Designing an antibody Fv against HypA

The target is the hydrogenase maturation factor HypA from Beijerinckia indica subsp. indica.

Target sequence: MHELSLCESVIETIMDNVRTHHFSQVRRVRLTVGRFAGVETEALRFSFDVVARGTLVEGAELELLEEPGAAWCFDCSETVPLMDRLDPCPRCGGTRLHPTAGTDVMIKDLEVI

Starting Fv, numbered sequentially along each chain: VH: QVQLVQSGAEVKKPGSSVKVSCKASGGTISNYEISWVRQAPGQGLEWMGWIFPIYGTTNYAQKFQGRVIITADESSNTAYMELNSLKSEDTAVYYCAKLPISGGGLDFDFKVVQEDIWGQGTMVTVSS VL: DIVLTQTPLSLPVSLGDQASISCRSSQSLQRSNGNNNLHWYLQKPGQSPKLLIYKVSNRASGVPDRFSGSGSGTDFTLKISRVEAEDLGVYFCSQKGPKNTITFGAGTKLELK

The two are predicted to dock like this:
Amino acid sequence: MHELSLCESVIETIMDNVRTHHFSQVRRVRLTVGRFAGVETEALRFSFDVVARGTLVEGAELELLEEPGAAWCFDCSETVPLMDRLDPCPRCGGTRLHPTAGTDVMIKDLEVI
Amino acid sequence: QVQLVQSGAEVKKPGSSVKVSCKASGGTISNYEISWVRQAPGQGLEWMGWIFPIYGTTNYAQKFQGRVIITADESSNTAYMELNSLKSEDTAVYYCAKLPISGGGLDFDFKVVQEDIWGQGTMVTVSS
Amino acid sequence: DIVLTQTPLSLPVSLGDQASISCRSSQSLQRSNGNNNLHWYLQKPGQSPKLLIYKVSNRASGVPDRFSGSGSGTDFTLKISRVEAEDLGVYFCSQKGPKNTITFGAGTKLELK
């Protein structure tokens, strides 16, 4: 996923909330960054700063929190933790896995005035 | 720190209008939802309406719809409240204020640092 | 419009007493996310009102912990565990509804016996 487009979506979502809830300032944005999201942290921070310019989000602190990966194992019929998207099932060694967590970047919360 | 400074006291005749100003310092008025709240002598607080200048939106209490006009001027960093067709019962102190925002109701949580800001109040006396 | 009814309208106390003020709403203030946008203000003699408690139970900056708020839906309570002289004045509850309209209760005057 392109980090710039992701930040545009994030900032757009925050600004929609400014329209609804009338924040005067956004002090901090916390994002959960999925282990499987394919996002480069420094590129995400740079893109966030660029996209935030000229909005009420400009100058806000960006905090990135890791979300662990998990997948459904079709052979075990259960959800298992994964450290790497290409790892086999840690329970049975099978490779029929479908990711169920750690695939997205999401807003966790905002600190606003 | 943001401060709101209001225009001075006014004495008005019934049937006339009053326009009270509210100037922001230490911040940009356009970023704030600015409410107008009045208080008749010895009485409670009565919300009249707000303006949110960044989106150019207003909202008026039903009691004042049609009589109140709330505006903001970004170049002077000032909000205004105009009340028309004045009556003796409009005698009150008029406050401009930044009041607590709505929180929640979204896909994620807000950690809200709530800071209310009130002007000093403007006494408007309506007498013949 | 949502009507807020405060009881009592006058609350005579001695310093050191516990005080309790009720605010009842004509309809539920609970949003779909579980939040209640119910606030408390204190207006001391000759002063503008000042935020005391926001969203039912959160103390504003600089508010001592002897103040506490509770409630949900239609019934809300402000408690002062030990009244001090600087606590005297008029307490207002306030709400901001889904149409972003604001209403105030009639006020409760906390005064010395």

Every structure and outcome here is a computed prediction about the interface, and none comes from a laboratory measurement.

1. What happens when heavy Y32N shrinks a side chain in CDR-H1? The modelled interface improves. The tyrosine rests against target S24, which the asparagine only grazes. However, heavy N31 now packs against that serine and hydrogen bonds to its backbone, and heavy K98 also forms a hydrogen bond to it. Removing the ring plausibly lets these polar neighbours approach. The mutation is carried forward.

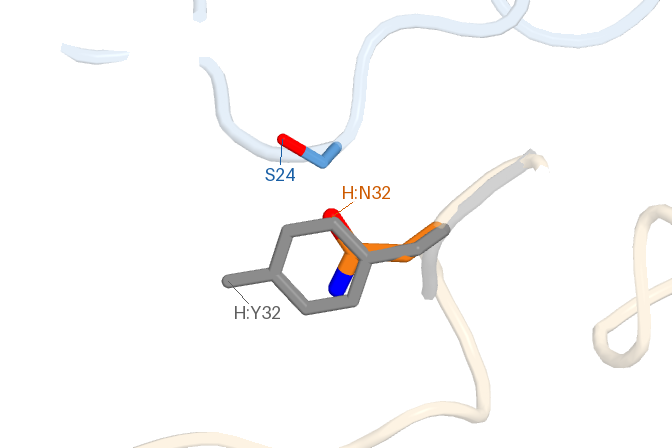
Heavy Y32N beside target S24, with the old side chain gray, the new one orange and the target blue. Throughout, dashed lines are the polar contacts of just the one model drawn; a bond that most other predictions lack is treated as absent in the text.

2. How does heavy F110E + V113T, in CDR-H3, compare with the best design so far? The modelled interface deteriorates. Heavy F110 lies against target N17, H21, F23 and L110, whereas glutamate merely brushes the last of these. Heavy F108 also loses target T13. The threonine preserves the backbone hydrogen bond to target V112, so the likelier cause is a charge placed on a partly hydrophobic patch, though neither mutation is tested alone.

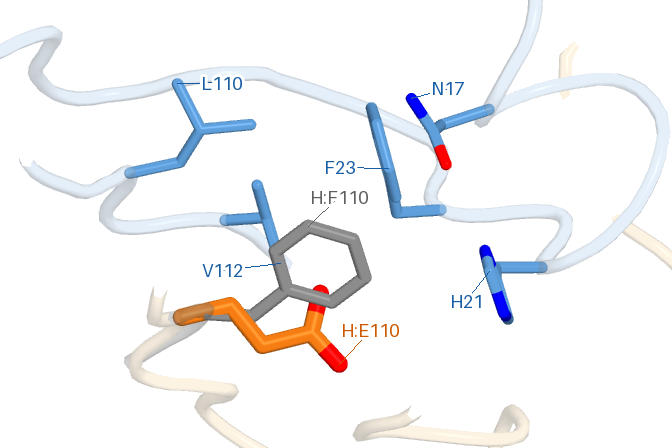
Heavy F110E with target N17, H21, F23, L110 and V112.

3. What does heavy F110M do on its own? It makes the modelled interface deteriorate. Methionine retains target H21, F23 and L110 but gives up N17. Elsewhere, light N100 loses its hydrogen bond to the target T20 backbone, while heavy G104 gains one to target H21. A flexible side chain may hold the loop less steadily, but the contacts do not settle the cause.

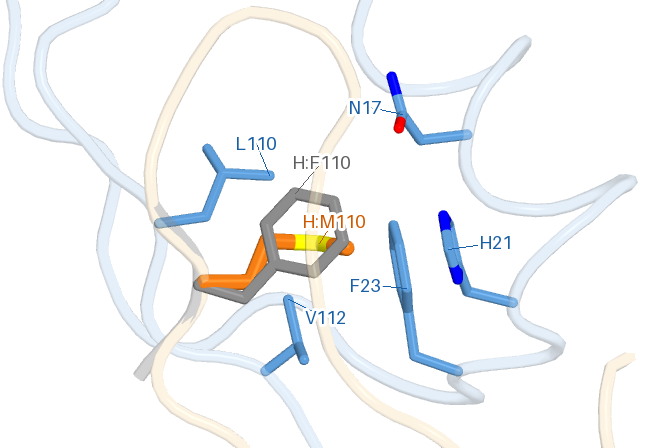
Heavy F110M with target N17, H21, F23, L110 and V112.

4. What follows when heavy F108Y + F110Y adds a hydroxyl to each ring? The modelled interface deteriorates. Both tyrosines hydrogen bond to target N17, but heavy 108 stops touching target D109, and heavy 110 trades target H21 for V112. Heavy V112 also loses its contact with target V112. The new bonds may not repay the cost of removing water from the hydroxyls and rearranging the packing.

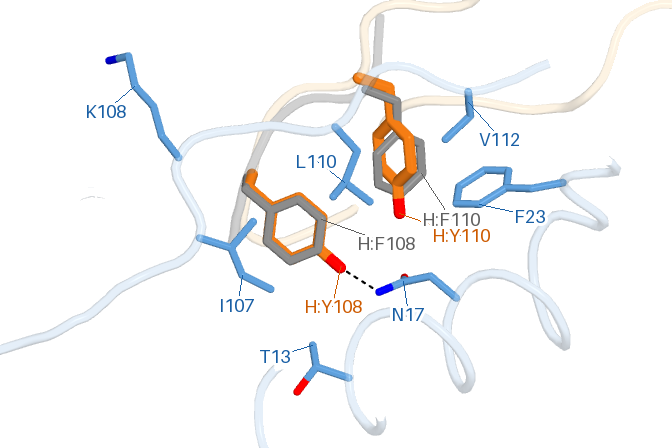
Heavy F108Y + F110Y with target T13, N17, F23, I107, K108, L110 and V112.

5. How does heavy F52R, in CDR-H2, fare? The modelled interface deteriorates sharply. The phenylalanine sits against target V18 and H22, and with arginine the antibody can no longer be placed reliably, so its new contacts are unknown. A long, charged side chain is probably a poor substitute for a flat, nonpolar ring on this surface.

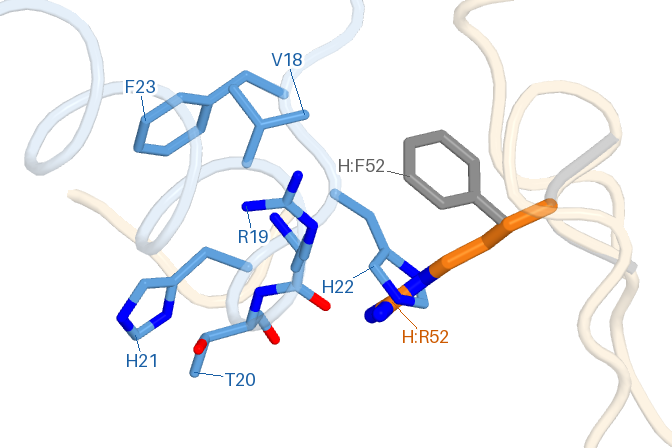
Heavy F52R, laid onto the earlier design's pose, with target V18, R19, T20, H21, H22 and F23.

6. What comes of heavy T57E + F110I, which changes both CDR-H2 and CDR-H3? The modelled interface improves greatly. Heavy T57 has no consistent partner, while the glutamate forms a salt bridge with target R19. The isoleucine keeps target F23 and L110, leaves N17 and H21, and reaches V112. Opposite charges pair up, and a compact, branched side chain meets a hydrophobic patch. Either could help, and this variant cannot divide the credit. Both mutations join heavy Y32N in the best design so far.

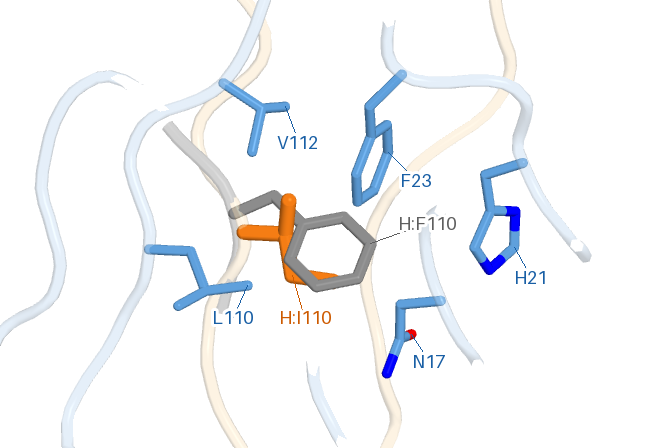
Heavy F110I with target N17, H21, F23, L110 and V112.

7. Where does heavy F52I + Y55F lead? To a large deterioration of the modelled interface. The local contacts hardly explain it: isoleucine still touches target H22, and phenylalanine keeps target R19 while adding V18. Elsewhere, heavy I54 loses target L56, heavy K111 leaves target E111, and heavy S102 loses a hydrogen bond to target H21. These losses suggest a shift in how the loops sit, which either mutation could cause.

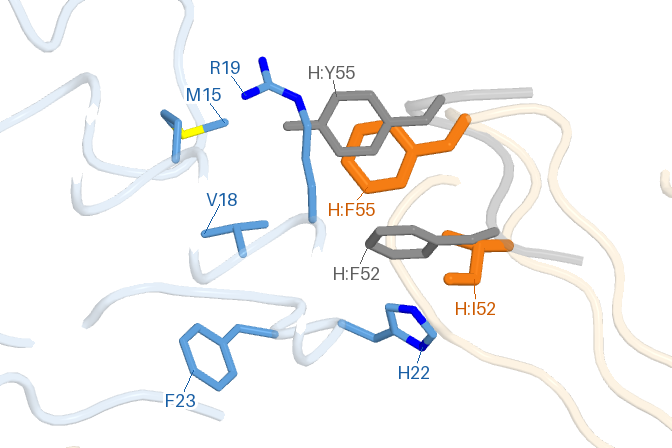
Heavy F52I + Y55F with target M15, V18, R19, H22 and F23.

8. What is the effect of heavy N32Y + I54L? The modelled interface deteriorates. The restored tyrosine lies against target S24 again, at the expense of heavy N31's packing and heavy K98's hydrogen bond there. In CDR-H2, the isoleucine rests on target L56, but leucine only skims target V18. Undoing the first variant probably accounts for part of the decline, and leucine's different branching may add to it.

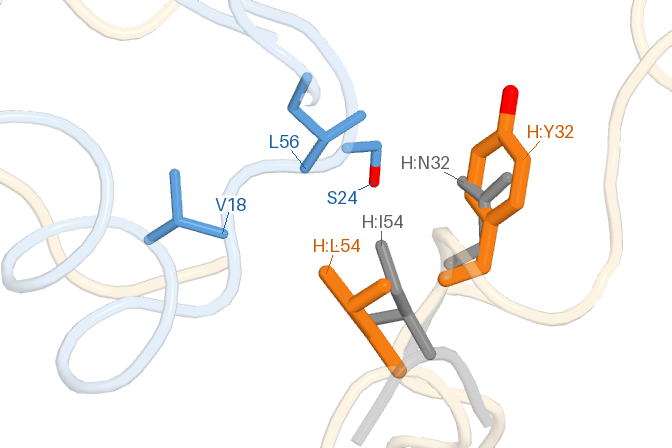
Heavy N32Y + I54L with target V18, S24 and L56.

9. How does the design respond to heavy I54K + F108N? Its modelled interface deteriorates severely, and no dependable arrangement of the complex emerges. Beforehand, heavy I54 touches target L56, and heavy F108 covers target T13, I107 and L110. Lysine and asparagine presumably suit these largely nonpolar surfaces poorly, although their separate effects are unknown.

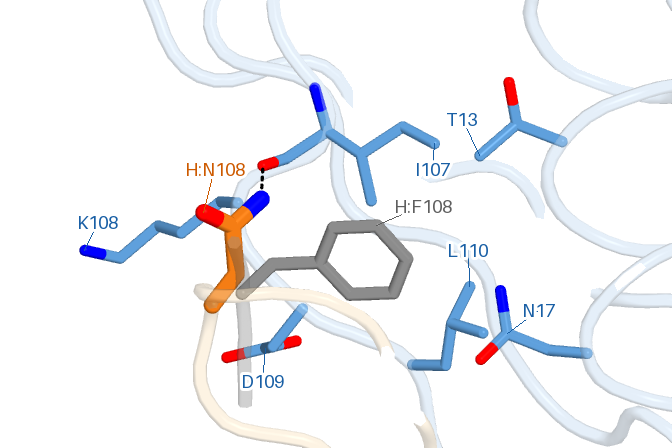
Heavy F108N with target T13, N17, I107, K108, D109 and L110.

10. What does heavy G103D + F108Y do in CDR-H3? The modelled interface deteriorates markedly. The glycine lightly touches target H21 and F23, while aspartate finds no lasting partner. Tyrosine keeps target T13 and I107 but loses L110. Nearby, heavy I101 and S102 lose target H22 and H21, respectively. Replacing a flexible glycine may distort the loop, but heavy F108Y also appears in variant 4 and could share the responsibility.

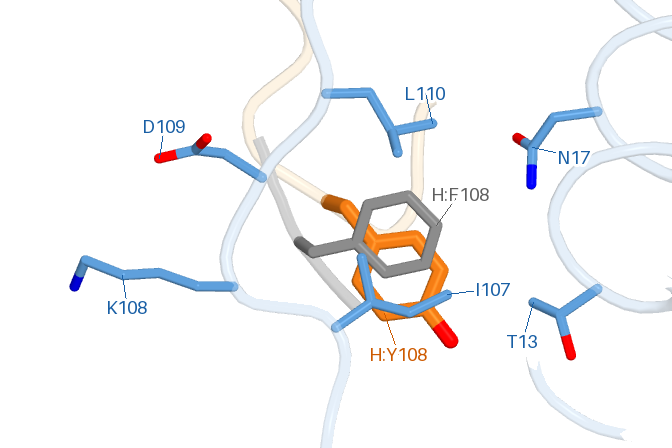
Heavy F108Y with target T13, N17, I107, K108, D109 and L110.

11. What results from heavy Y55R + E57L? The modelled interface deteriorates steeply, leaving the antibody's placement too uncertain to read contacts from. In the best design so far, both residues engage target R19, the tyrosine by packing and the glutamate by a salt bridge. The variant removes the negative partner and adds a positive charge nearby, which may turn attraction into repulsion.

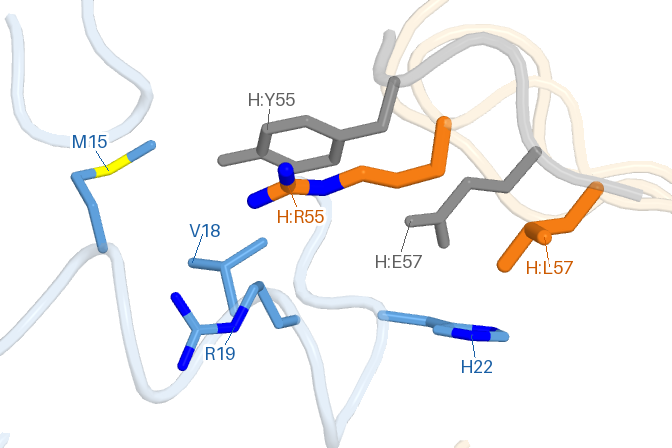
Heavy Y55R + E57L with target M15, V18, R19 and H22.

12. What if heavy N32Y + E57T restores two starting residues? The modelled interface deteriorates greatly. Threonine cannot maintain the salt bridge to target R19, and tyrosine again takes over target S24 as heavy N31's packing and heavy K98's hydrogen bond disappear. Only heavy F110I now separates this variant from the start, so that mutation alone does not deliver the accumulated gain.

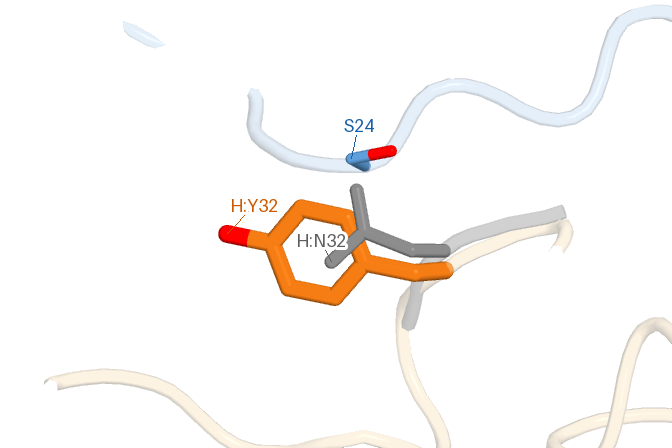
Heavy N32Y beside target S24.

13. How does heavy I54F + Y55Q affect the prediction? The modelled interface stays about level. Phenylalanine keeps the isoleucine's contact with target L56 and adds M15. Glutamine lies along target R19, as the tyrosine does, and hydrogen bonds to its backbone. Heavy 55 apparently need not be aromatic, at least beside a larger hydrophobic neighbour. The pair is not carried forward.

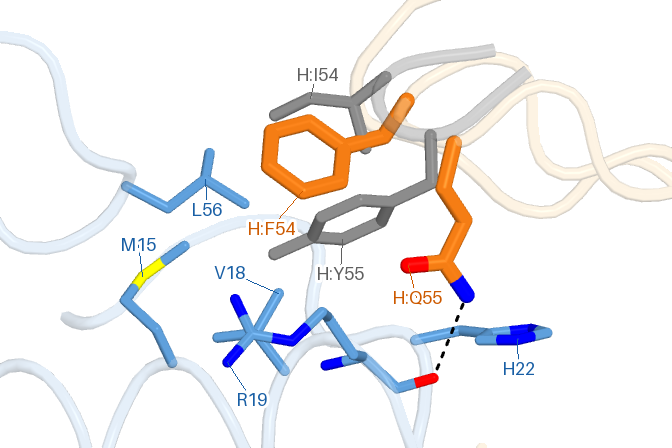
Heavy I54F + Y55Q with target M15, V18, R19, H22 and L56.

14. What happens when heavy F108L exchanges a ring for an aliphatic side chain? The modelled interface deteriorates sharply. Phenylalanine spans target T13, I107 and L110, but leucine reaches only I107. Heavy D109 also comes close to target D109, bringing negative charges together. Because this mutation is made alone, it gives good grounds to infer that the site needs the ring's size and shape as well as its hydrophobicity.

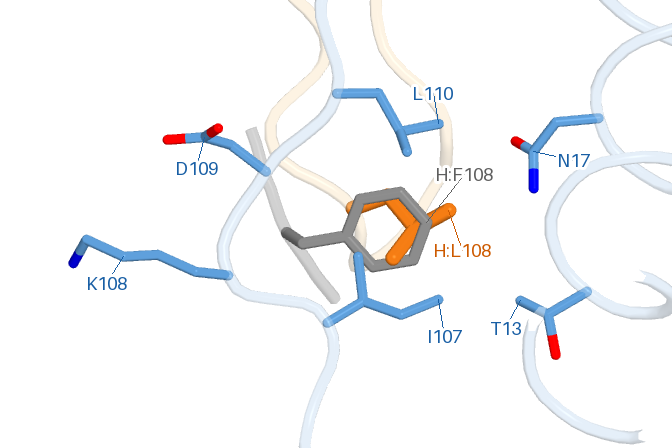
Heavy F108L with target T13, N17, I107, K108, D109 and L110.

15. How does heavy F52Y + I110F turn out? The modelled interface deteriorates. Tyrosine keeps target H22, adds V18 and hydrogen bonds to the target F23 backbone. Phenylalanine regains target N17 and H21 but leaves V112. Meanwhile, heavy I54 loses target L56 and heavy I101 loses target H22. This mixture offers no clear explanation, and shows that extra contacts at the mutated positions need not improve the whole.

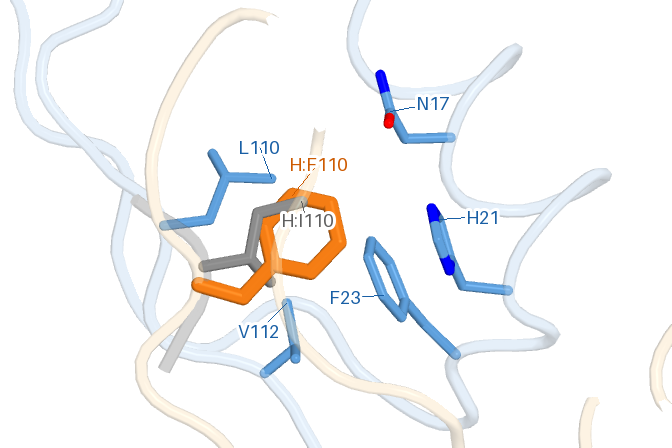
Heavy I110F with target N17, H21, F23, L110 and V112.

16. What does heavy V112I, a small enlargement in CDR-H3, bring? The modelled interface is essentially unchanged. Both side chains rest against target V112, so the extra carbon finds no new partner, while heavy I101 slips away from target H22. The position seems to tolerate the added bulk without benefiting, and the best design so far keeps its valine.

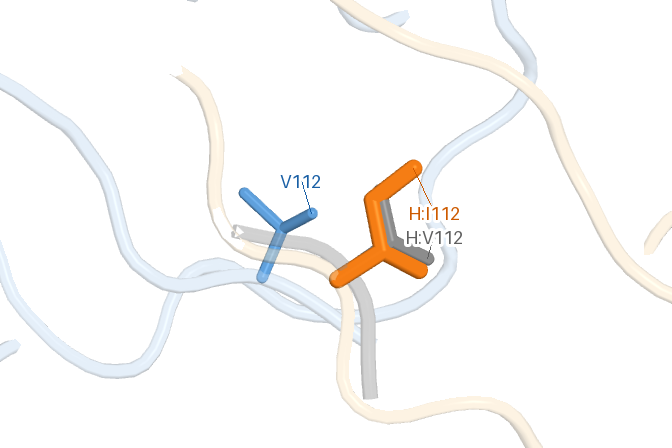
Heavy V112I beside target V112.

17. What follows from heavy N31K + V112P? The modelled interface improves. Lysine retains target L56 but drops the asparagine's contacts with target S24, which now hydrogen bonds to heavy N32 instead of heavy K98. Proline touches target V112 just as valine does, and its ring may steady the stretch of CDR-H3 that pairs with the target's backbone. The contacts do not reveal which mutation matters more. Both are carried forward.

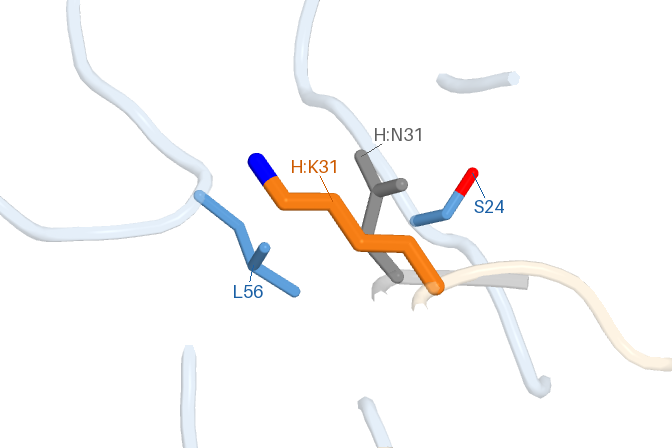
Heavy N31K with target S24 and L56.

The best design overall is variant 17, carrying heavy N31K + Y32N + T57E + F110I + V112P. Its modelled interface is confidently predicted and greatly improved over the start.

Final sequence: VH: QVQLVQSGAEVKKPGSSVKVSCKASGGTISKNEISWVRQAPGQGLEWMGWIFPIYGETNYAQKFQGRVIITADESSNTAYMELNSLKSEDTAVYYCAKLPISGGGLDFDIKPVQEDIWGQGTMVTVSS VL: DIVLTQTPLSLPVSLGDQASISCRSSQSLQRSNGNNNLHWYLQKPGQSPKLLIYKVSNRASGVPDRFSGSGSGTDFTLKISRVEAEDLGVYFCSQKGPKNTITFGAGTKLELK

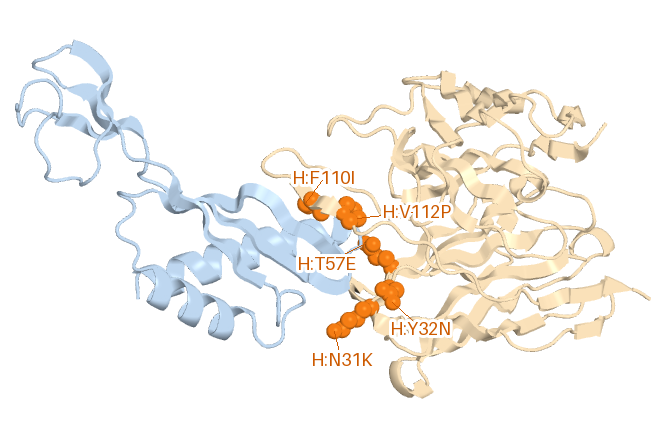
The whole final complex, with the target pale blue, the binder pale orange and side chains that differ from the start as orange spheres.

Against HypA, the predictions favor a CDR-H3 that pairs its backbone with target L110 and V112, through heavy D109, K111 and V113, while laying hydrophobic side chains alongside. The clearest preference is for phenylalanine at heavy 108, over target T13, I107 and L110. Isoleucine at heavy 110, against target F23 and V112, and proline at heavy 112 both belong to favorable pairs of mutations, though neither is isolated.

In CDR-H2, the predictions favor phenylalanine at heavy 52, which joins heavy W50 against target H22. They also point to a hydrophobic residue at heavy 54 that reaches target L56, and a glutamate at heavy 57 facing target R19. In CDR-H1, asparagine is preferred to tyrosine at heavy 32, beside target S24, and lysine is accommodated at heavy 31.

The predictions argue against shrinking heavy F108, putting charges at the hydrophobic positions, or replacing the partners of target R19 with arginine and leucine. Variants with tyrosine at heavy 52, 108 or 110 also fare worse, always as part of a pair of mutations, so a new hydrogen bond alone is weak grounds for expecting tighter binding.